The target is a DUF1090 domain-containing protein from Halomonas.

Target sequence: MKRPGYLLPLCFCAAYASGALADDTNPLCSAREEEVLHELQSAEKYGNEHRIEGLQRALSNIRAHCTDESLIADAEEAVEESREEVRDRRQDLDEALREGDPDDIAEQREELQEAEDELHSDIQQLRALQGPR

Starting nanobody, numbered sequentially along the chain like the target: QVQLQESGGGLVQAGGSLRLSCAASERLDSRDYMGWFRQAPGREREFLAQIRLGGTRGYYAESVKDRTTISRDNAKNTVYLEMNNLNADDTGIYFCAAATSRNLRREFNVDYWGQGTQVTVSS

Modelled complex:
Amino acid sequence: MKRPGYLLPLCFCAAYASGALADDTNPLCSAREEEVLHELQSAEKYGNEHRIEGLQRALSNIRAHCTDESLIADAEEAVEESREEVRDRRQDLDEALREGDPDDIAEQREELQEAEDELHSDIQQLRALQGPR
Amino acid sequence: QVQLQESGGGLVQAGGSLRLSCAASERLDSRDYMGWFRQAPGREREFLAQIRLGGTRGYYAESVKDRTTISRDNAKNTVYLEMNNLNADDTGIYFCAAATSRNLRREFNVDYWGQGTQVTVSS
Repeated sequence: MKRPGYLLPLCFCAAYASGALADDTNPLCSAREEEVLHELQSAEKYGNEHRIEGLQRALSNIRAHCTDESLIADAEEAVEESREEVRDRRQDLDEALREGDPDDIAEQREELQEAEDELHSDIQQLRALQGPR
Repeated sequence: QVQLQESGGGLVQAGGSLRLSCAASERLDSRDYMGWFRQAPGREREFLAQIRLGGTRGYYAESVKDRTTISRDNAKNTVYLEMNNLNADDTGIYFCAAATSRNLRREFNVDYWGQGTQVTVSS
């Protein structure tokens, strides 16, 4: 209360950059913006003009459209998509087992394992956005 | 640095079909996504479709899912977009996009953009 009034002329006025402080209703989006800003600084340092333009678009888009709810919804959709891929790979394995070709069975087991690993990773990403488990 | 090159745009009659391809300059990881956005004049870029390069199932914006198909050919580092029953609202610039381990539904997730290919639907 008192310090904001004192600090405005000295260090925190209009540019109080604690984004987390500023009624940060979207701290996950703020963290993503910070990530993009770091990438932009790197792209500027190396002079990569196409990457700079893409990152500037991303930054503008985050500021205009990102919400924590949307990030969580996107992660939930990724989990559902990965579950569908696992389901499809299980059907492929079941078909291979019915046909009995050992090389095809081995291939379909490997593809199923890869899909399961991707699902696990997507679940971990969703949990990270939702907080500790 | 990955470069994406779209092809297949041009003039199409209403009711016709759109078939686009996007070649990546190098092989991407099976966990990566490729997909498509479009931008109509005066509007923001709109997500259309994505596919994870290790997967076979396409995922689509609700507005176009009934008439749109995305597919991939990893041997050619290429993804394809087919959209049927075009109308004037489908006019715009179609962009290929890629993202590392993040889905493409948000423009801010995109790591690589193509330069875009113009599609114009006339009656």

Nothing here was measured in a lab: the structures and all changes in binding are a model's predictions.

The first variant carries R57Y in the nanobody's CDR2 and R106Y in CDR3. Computed binding goes down. The arginines form salt bridges with the target, position 57 with E84 and D88, and position 106 with D74. Neutral tyrosines cannot do that, though the variant's placement is too uncertain to show what they do instead.

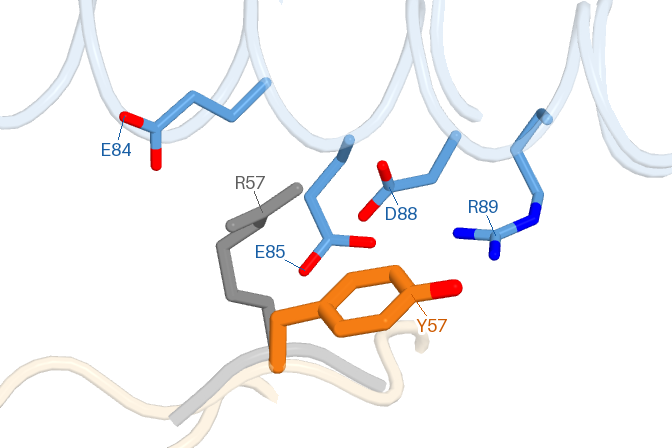
R57Y laid onto the parent's pose near target E84, E85, D88 and R89, with the old side chain gray, the new one orange and target residues blue. In every panel, a dashed line is a polar contact in that particular model; some don't hold up in repeat predictions, and the text doesn't count them.

Pairing R106Y with its neighbor R105K gives lower predicted affinity. The parent's R105 bridges to target E77 and E81, and lysine keeps the charge needed there. With no reliable pose, the repeated removal of D74's partner is only a suspect.

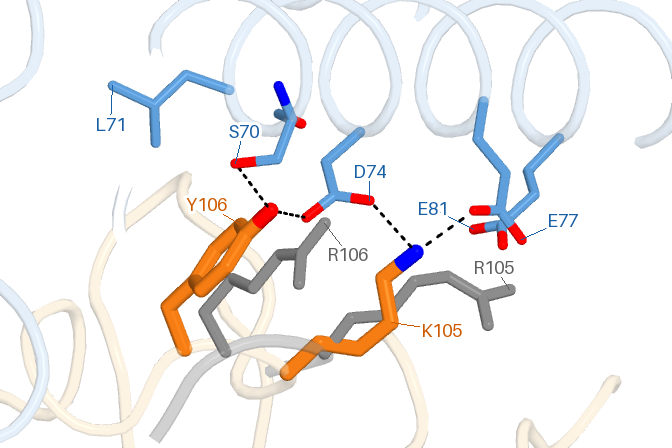
R105K and R106Y beside target D74, E77 and E81.

With T56I and Y59T in CDR2, computed binding drops. Position 56 trades a hydrogen bond to target R89 for contact with E111. Y59 lay against target E81 and hydrogen-bonded to its backbone and to E84, whereas the short threonine only grazes the surface. The nanobody's R52 and R105 also lose polar contacts.

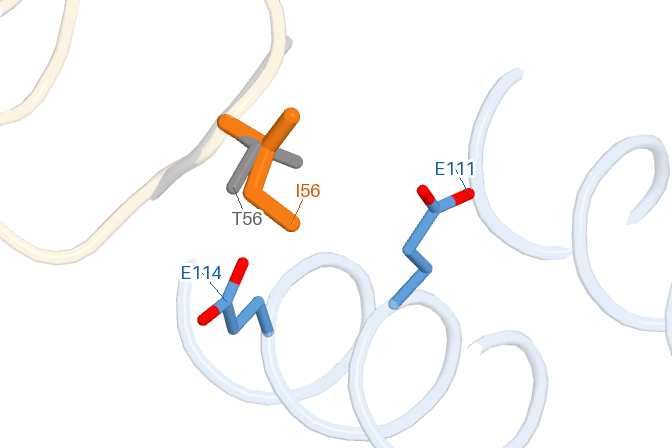
T56I near target E111 and E114, with the old binder laid onto the new pose.

Next come R52K in CDR2, and E107Y and F108S in CDR3. Predicted affinity is much lower. In the parent, R52 pairs with target E118 and D122, E107 pairs with target R57, and F108 nestles among target A58, N61, I62, C66 and L71. Serine seems too small and polar for that largely hydrophobic patch, but the model cannot settle on a pose, and any of the mutations could contribute.

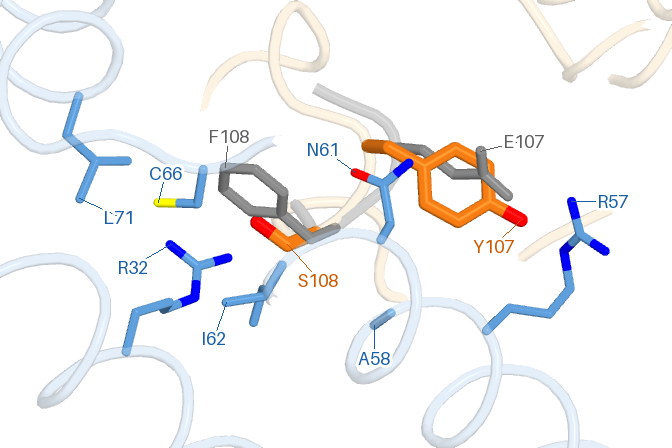
E107Y and F108S laid onto the parent's pose near target R57, A58, I62 and L71.

R102P and F108W, both in CDR3, send computed binding up. Tryptophan keeps the phenylalanine's contacts, including a backbone hydrogen bond to target R32, and its larger ring also reaches H65. Proline removes a positive charge close to target R32 but sacrifices a salt bridge to E35. Either could be responsible, and both pass into the new parent.

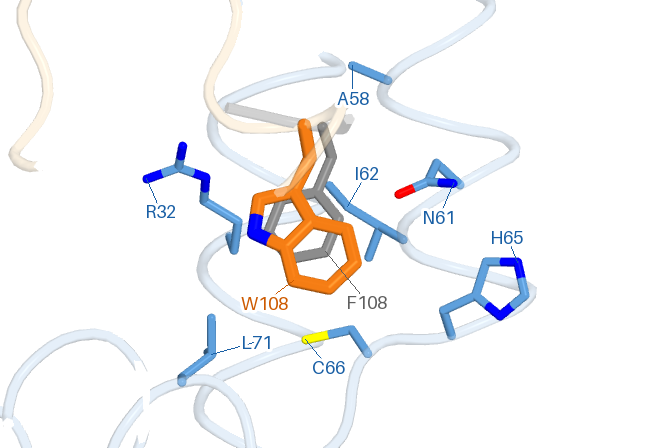
F108W among target A58, N61, I62, H65, C66 and L71.

The next variant combines R57Y, N103K and P102R, which restores the original arginine. Predicted affinity is higher. In a shifted pose, Y57 rests against target E85 and R89 and hydrogen-bonds to E111. Where N103 made only glancing contact, the longer, positive lysine lies over target A78 and forms salt bridges with E118 and D122. The nanobody's Y33 gains a hydrogen bond to target E118, and its R52 now pairs with E114. These gains apparently outweigh some lost contacts and the like charge back beside target R32. This becomes the parent.

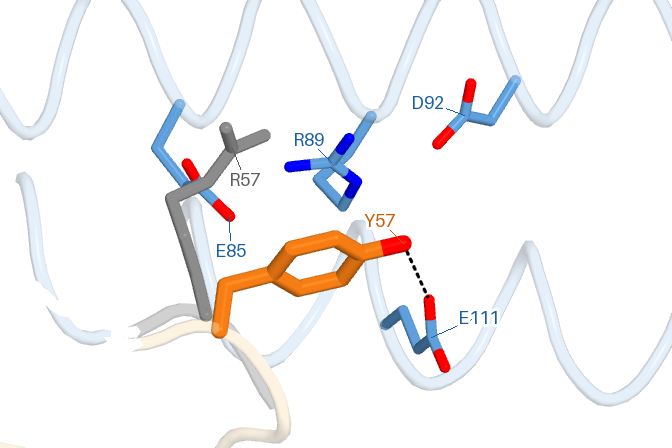
R57Y near target E85, R89 and E111, with the old binder laid onto the new pose.

Under R52E, Y59I and R102I, computed binding falls sharply. Glutamate puts a negative charge where R52 met target E114 and E118, which probably causes repulsion. Isoleucine cannot make Y59's hydrogen bonds to target E77 and E81. Any relief from uncharging position 102 is not enough, and no dependable pose emerges.

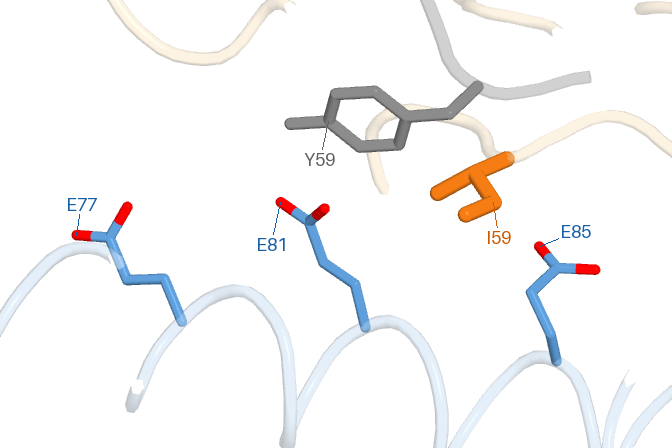
Y59I beside target E77, E81 and E85.

Combining D32Y in CDR1 with Y57R and W108L leaves predicted affinity far lower. Position 32 has no consistent target contact either way. The pose shifts, the arginine at 57 merely brushes target D92, and leucine retains only A58 from the patch W108 covered. Hydrophobicity alone may not be enough at 108.

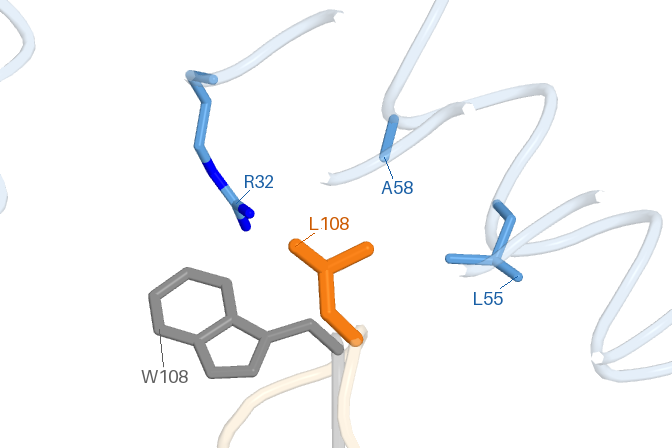
W108L near target R32, L55 and A58, with the old binder laid onto the new pose.

Y57R returns, this time with R102P and W108Y, and computed binding goes down steeply. The variant removes the ring lying on target E85 and R89 and puts a smaller, more polar one at 108. Its pose is too uncertain to explain the drop, but proline at 102 evidently does not guarantee a gain.

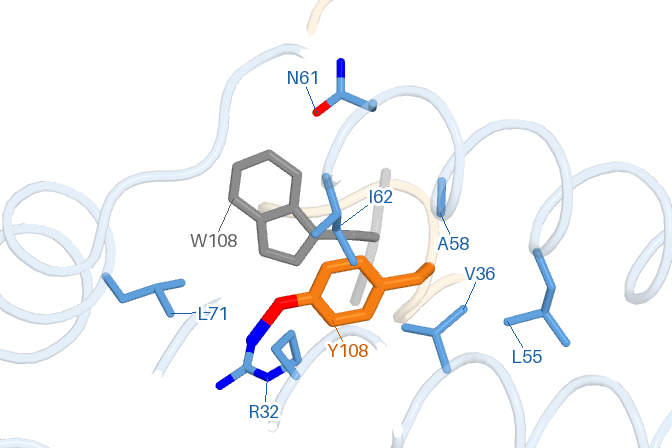
W108Y near target A58, N61, I62 and L71.

Predicted affinity rises with S101D and R105K in CDR3. Position 101 loses a backbone hydrogen bond to target Q125, and lysine at 105 keeps the salt bridge to E77 but not to E81. Those local changes do not explain the gain. It may come from CDR2, where Y57 now touches target A115 and both Y57 and Y59 redirect their hydrogen bonds to E118. Both mutations are kept.

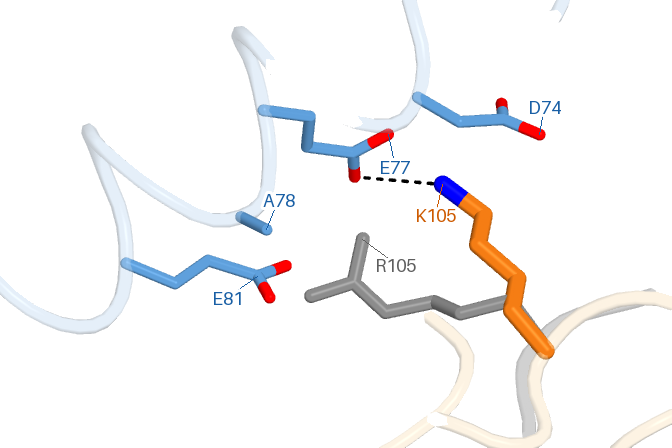
R105K beside target D74, E77, A78 and E81.

K103M and Y112H, also in CDR3, bring a large fall in computed binding. Methionine still lies over target A78, but without a charge it loses the salt bridges to E118 and D122. The nanobody's R52 takes those over, while its Y33 loses hold of E118. Position 112 only skims target R51 before and after, so the missing lysine is the likelier cause.

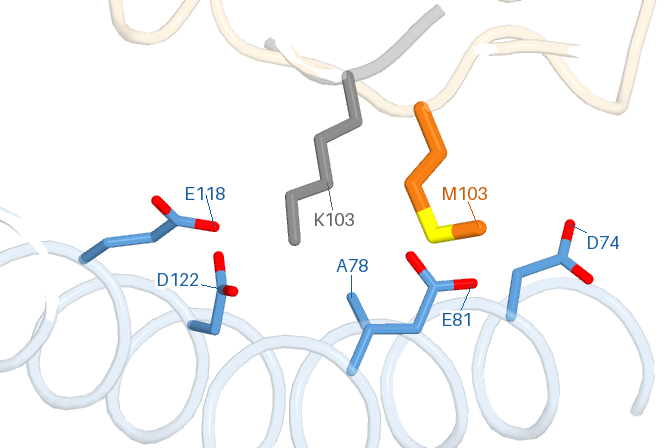
K103M near target A78, E118 and D122.

For Y57R with K103G, predicted affinity is much lower. Glycine makes no steady contact where lysine reached target E118 and D122. The pose shifts, and the arginine at 57 finds its original partners, target E84 and D88, while the nanobody's Y33 and Y59 let go of E118. Regaining the old salt bridges apparently cannot make up for those losses.

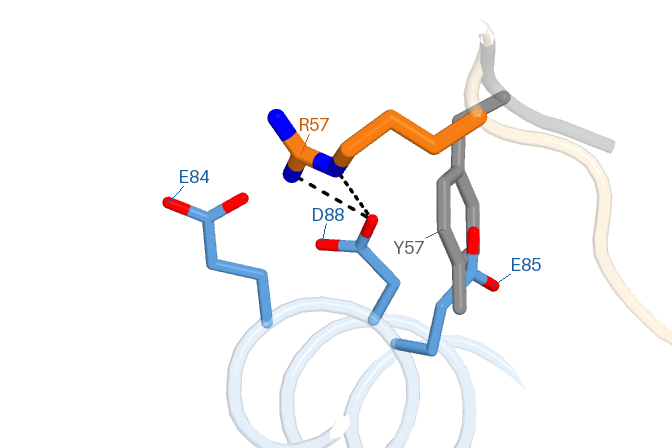
Y57R near target E84, E85 and D88, with the old binder laid onto the new pose.

Changing CDR3 through R106T, W108Y and Y112D takes computed binding far down. Threonine loses the salt bridge to target D74, and tyrosine covers most of the tryptophan's patch but misses H65. A new salt bridge from D112 to target R51 does not compensate.

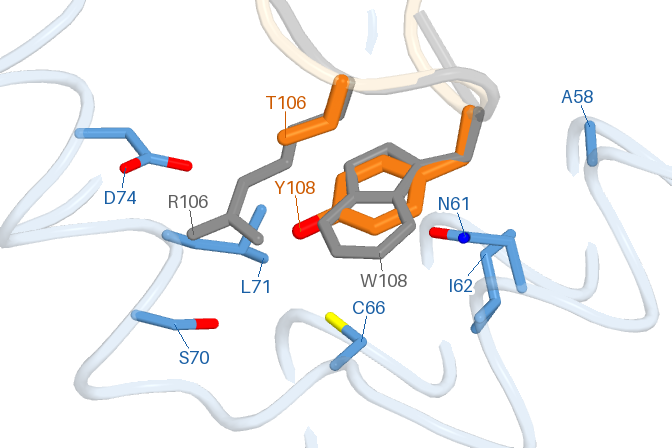
R106T and W108Y near target I62, C66, L71 and D74.

When Y112D is paired with Y57W, predicted affinity is higher. Tryptophan keeps the tyrosine's contacts with target E85 and A115 and its hydrogen bond to E118, and spreads onto R89 and E114. A broad ring plausibly suits the hydrocarbon stems of these long charged side chains. D112 has no stable target contact here, which points to the tryptophan without proving it. The parent now carries both.

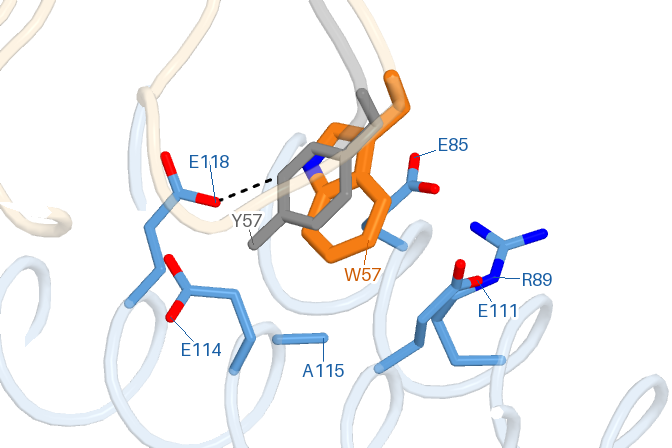
Y57W among target E85, R89, E114, A115 and E118.

With Y33M in CDR1 and R52S in CDR2, computed binding goes down a long way. Methionine lacks the hydroxyl that bonded to target E118, and serine has neither the charge nor the reach to bridge to E114. The nanobody's W57 also loses its hydrogen bond to E118, suggesting that these neighbors work together.

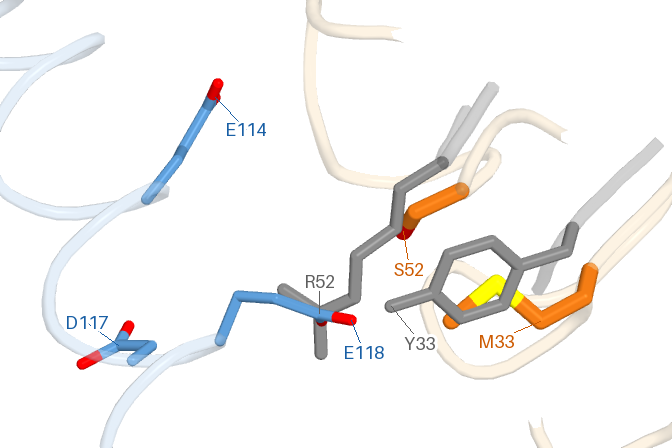
Y33M and R52S near target E114, D117 and E118.

Y33H together with W108L makes predicted affinity far lower. The nanobody adopts a different pose, with histidine hydrogen-bonding to target E81 in place of E118. Leucine makes no lasting contact at all, again suggesting that the patch around target I62 favors a large ring.

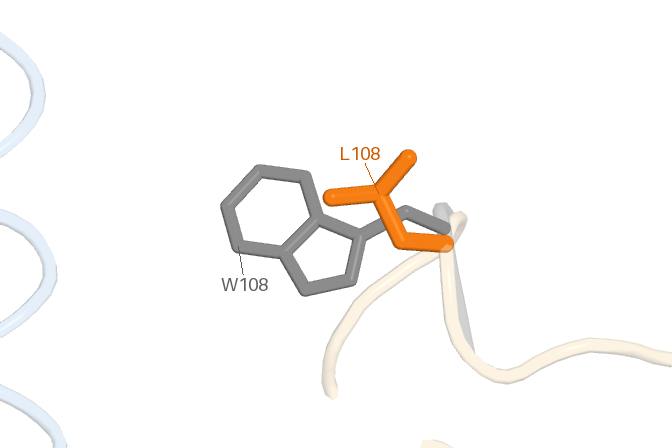
W108L with the old binder laid onto the new pose, and no target residue close enough to be drawn.

S30D in CDR1, with R102P and K103G, lowers computed binding greatly. Aspartate adds a negative charge near target E114, and glycine again removes the lysine serving E118 and D122. Adjacent proline and glycine may also reshape CDR3, but the pose is too doubtful to tell.

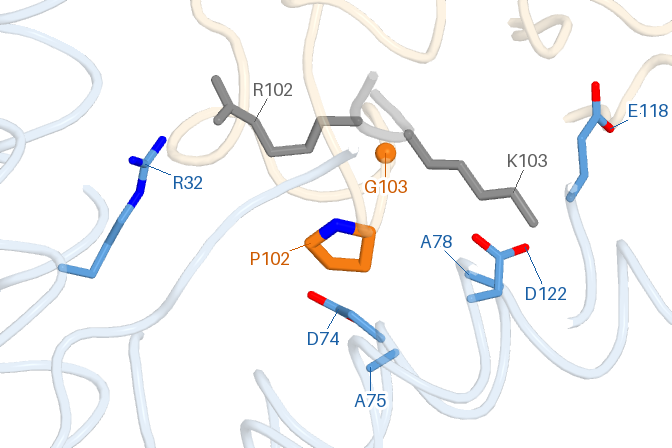
R102P and K103G near target R32, A78, E118 and D122.

The best design is the parent made with Y57W and Y112D. It differs from the start by R57W, S101D, N103K, R105K, F108W and Y112D, and has much higher predicted affinity and a confidently modelled interface.

Final sequence: QVQLQESGGGLVQAGGSLRLSCAASERLDSRDYMGWFRQAPGREREFLAQIRLGGTWGYYAESVKDRTTISRDNAKNTVYLEMNNLNADDTGIYFCAAATDRKLKREWNVDDWGQGTQVTVSS

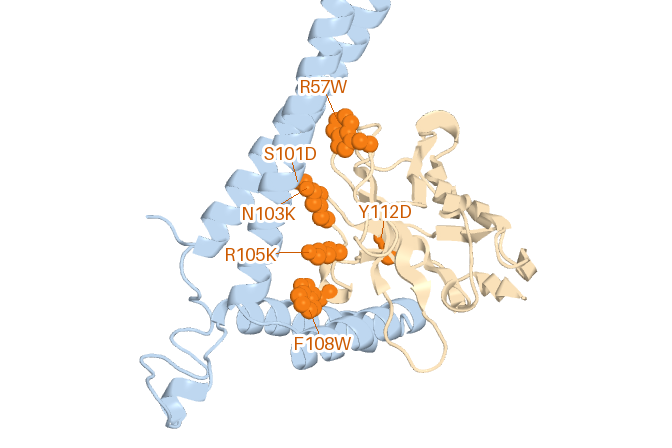
The final complex, with the target pale blue, the nanobody pale orange and side chains that differ from the start as orange spheres.

The predictions favor a binder that meets this target's acidic helices with long positive side chains: K103 for target E118 and D122, R52 for E114, K105 for E77 and R106 for D74. The nanobody's E107 supplies the opposite charge for target R57. They also favor large aromatic rings, with W108 on the target patch formed by A58, N61, I62, H65, C66 and L71, and W57 across E85, R89, E114 and A115. Tyrosines at 33 and 59 join W57 in hydrogen-bonding to target E118.

The changes to avoid, by these predictions, are shrinking the ring at 108, removing the positive charge at 52, 103 or 106, replacing those tyrosines, and returning to arginine at 57 once the pose has shifted. Positions 101, 102 and 112 show no clear preference. Every variant changed more than one residue, so these preferences are inferred from combinations.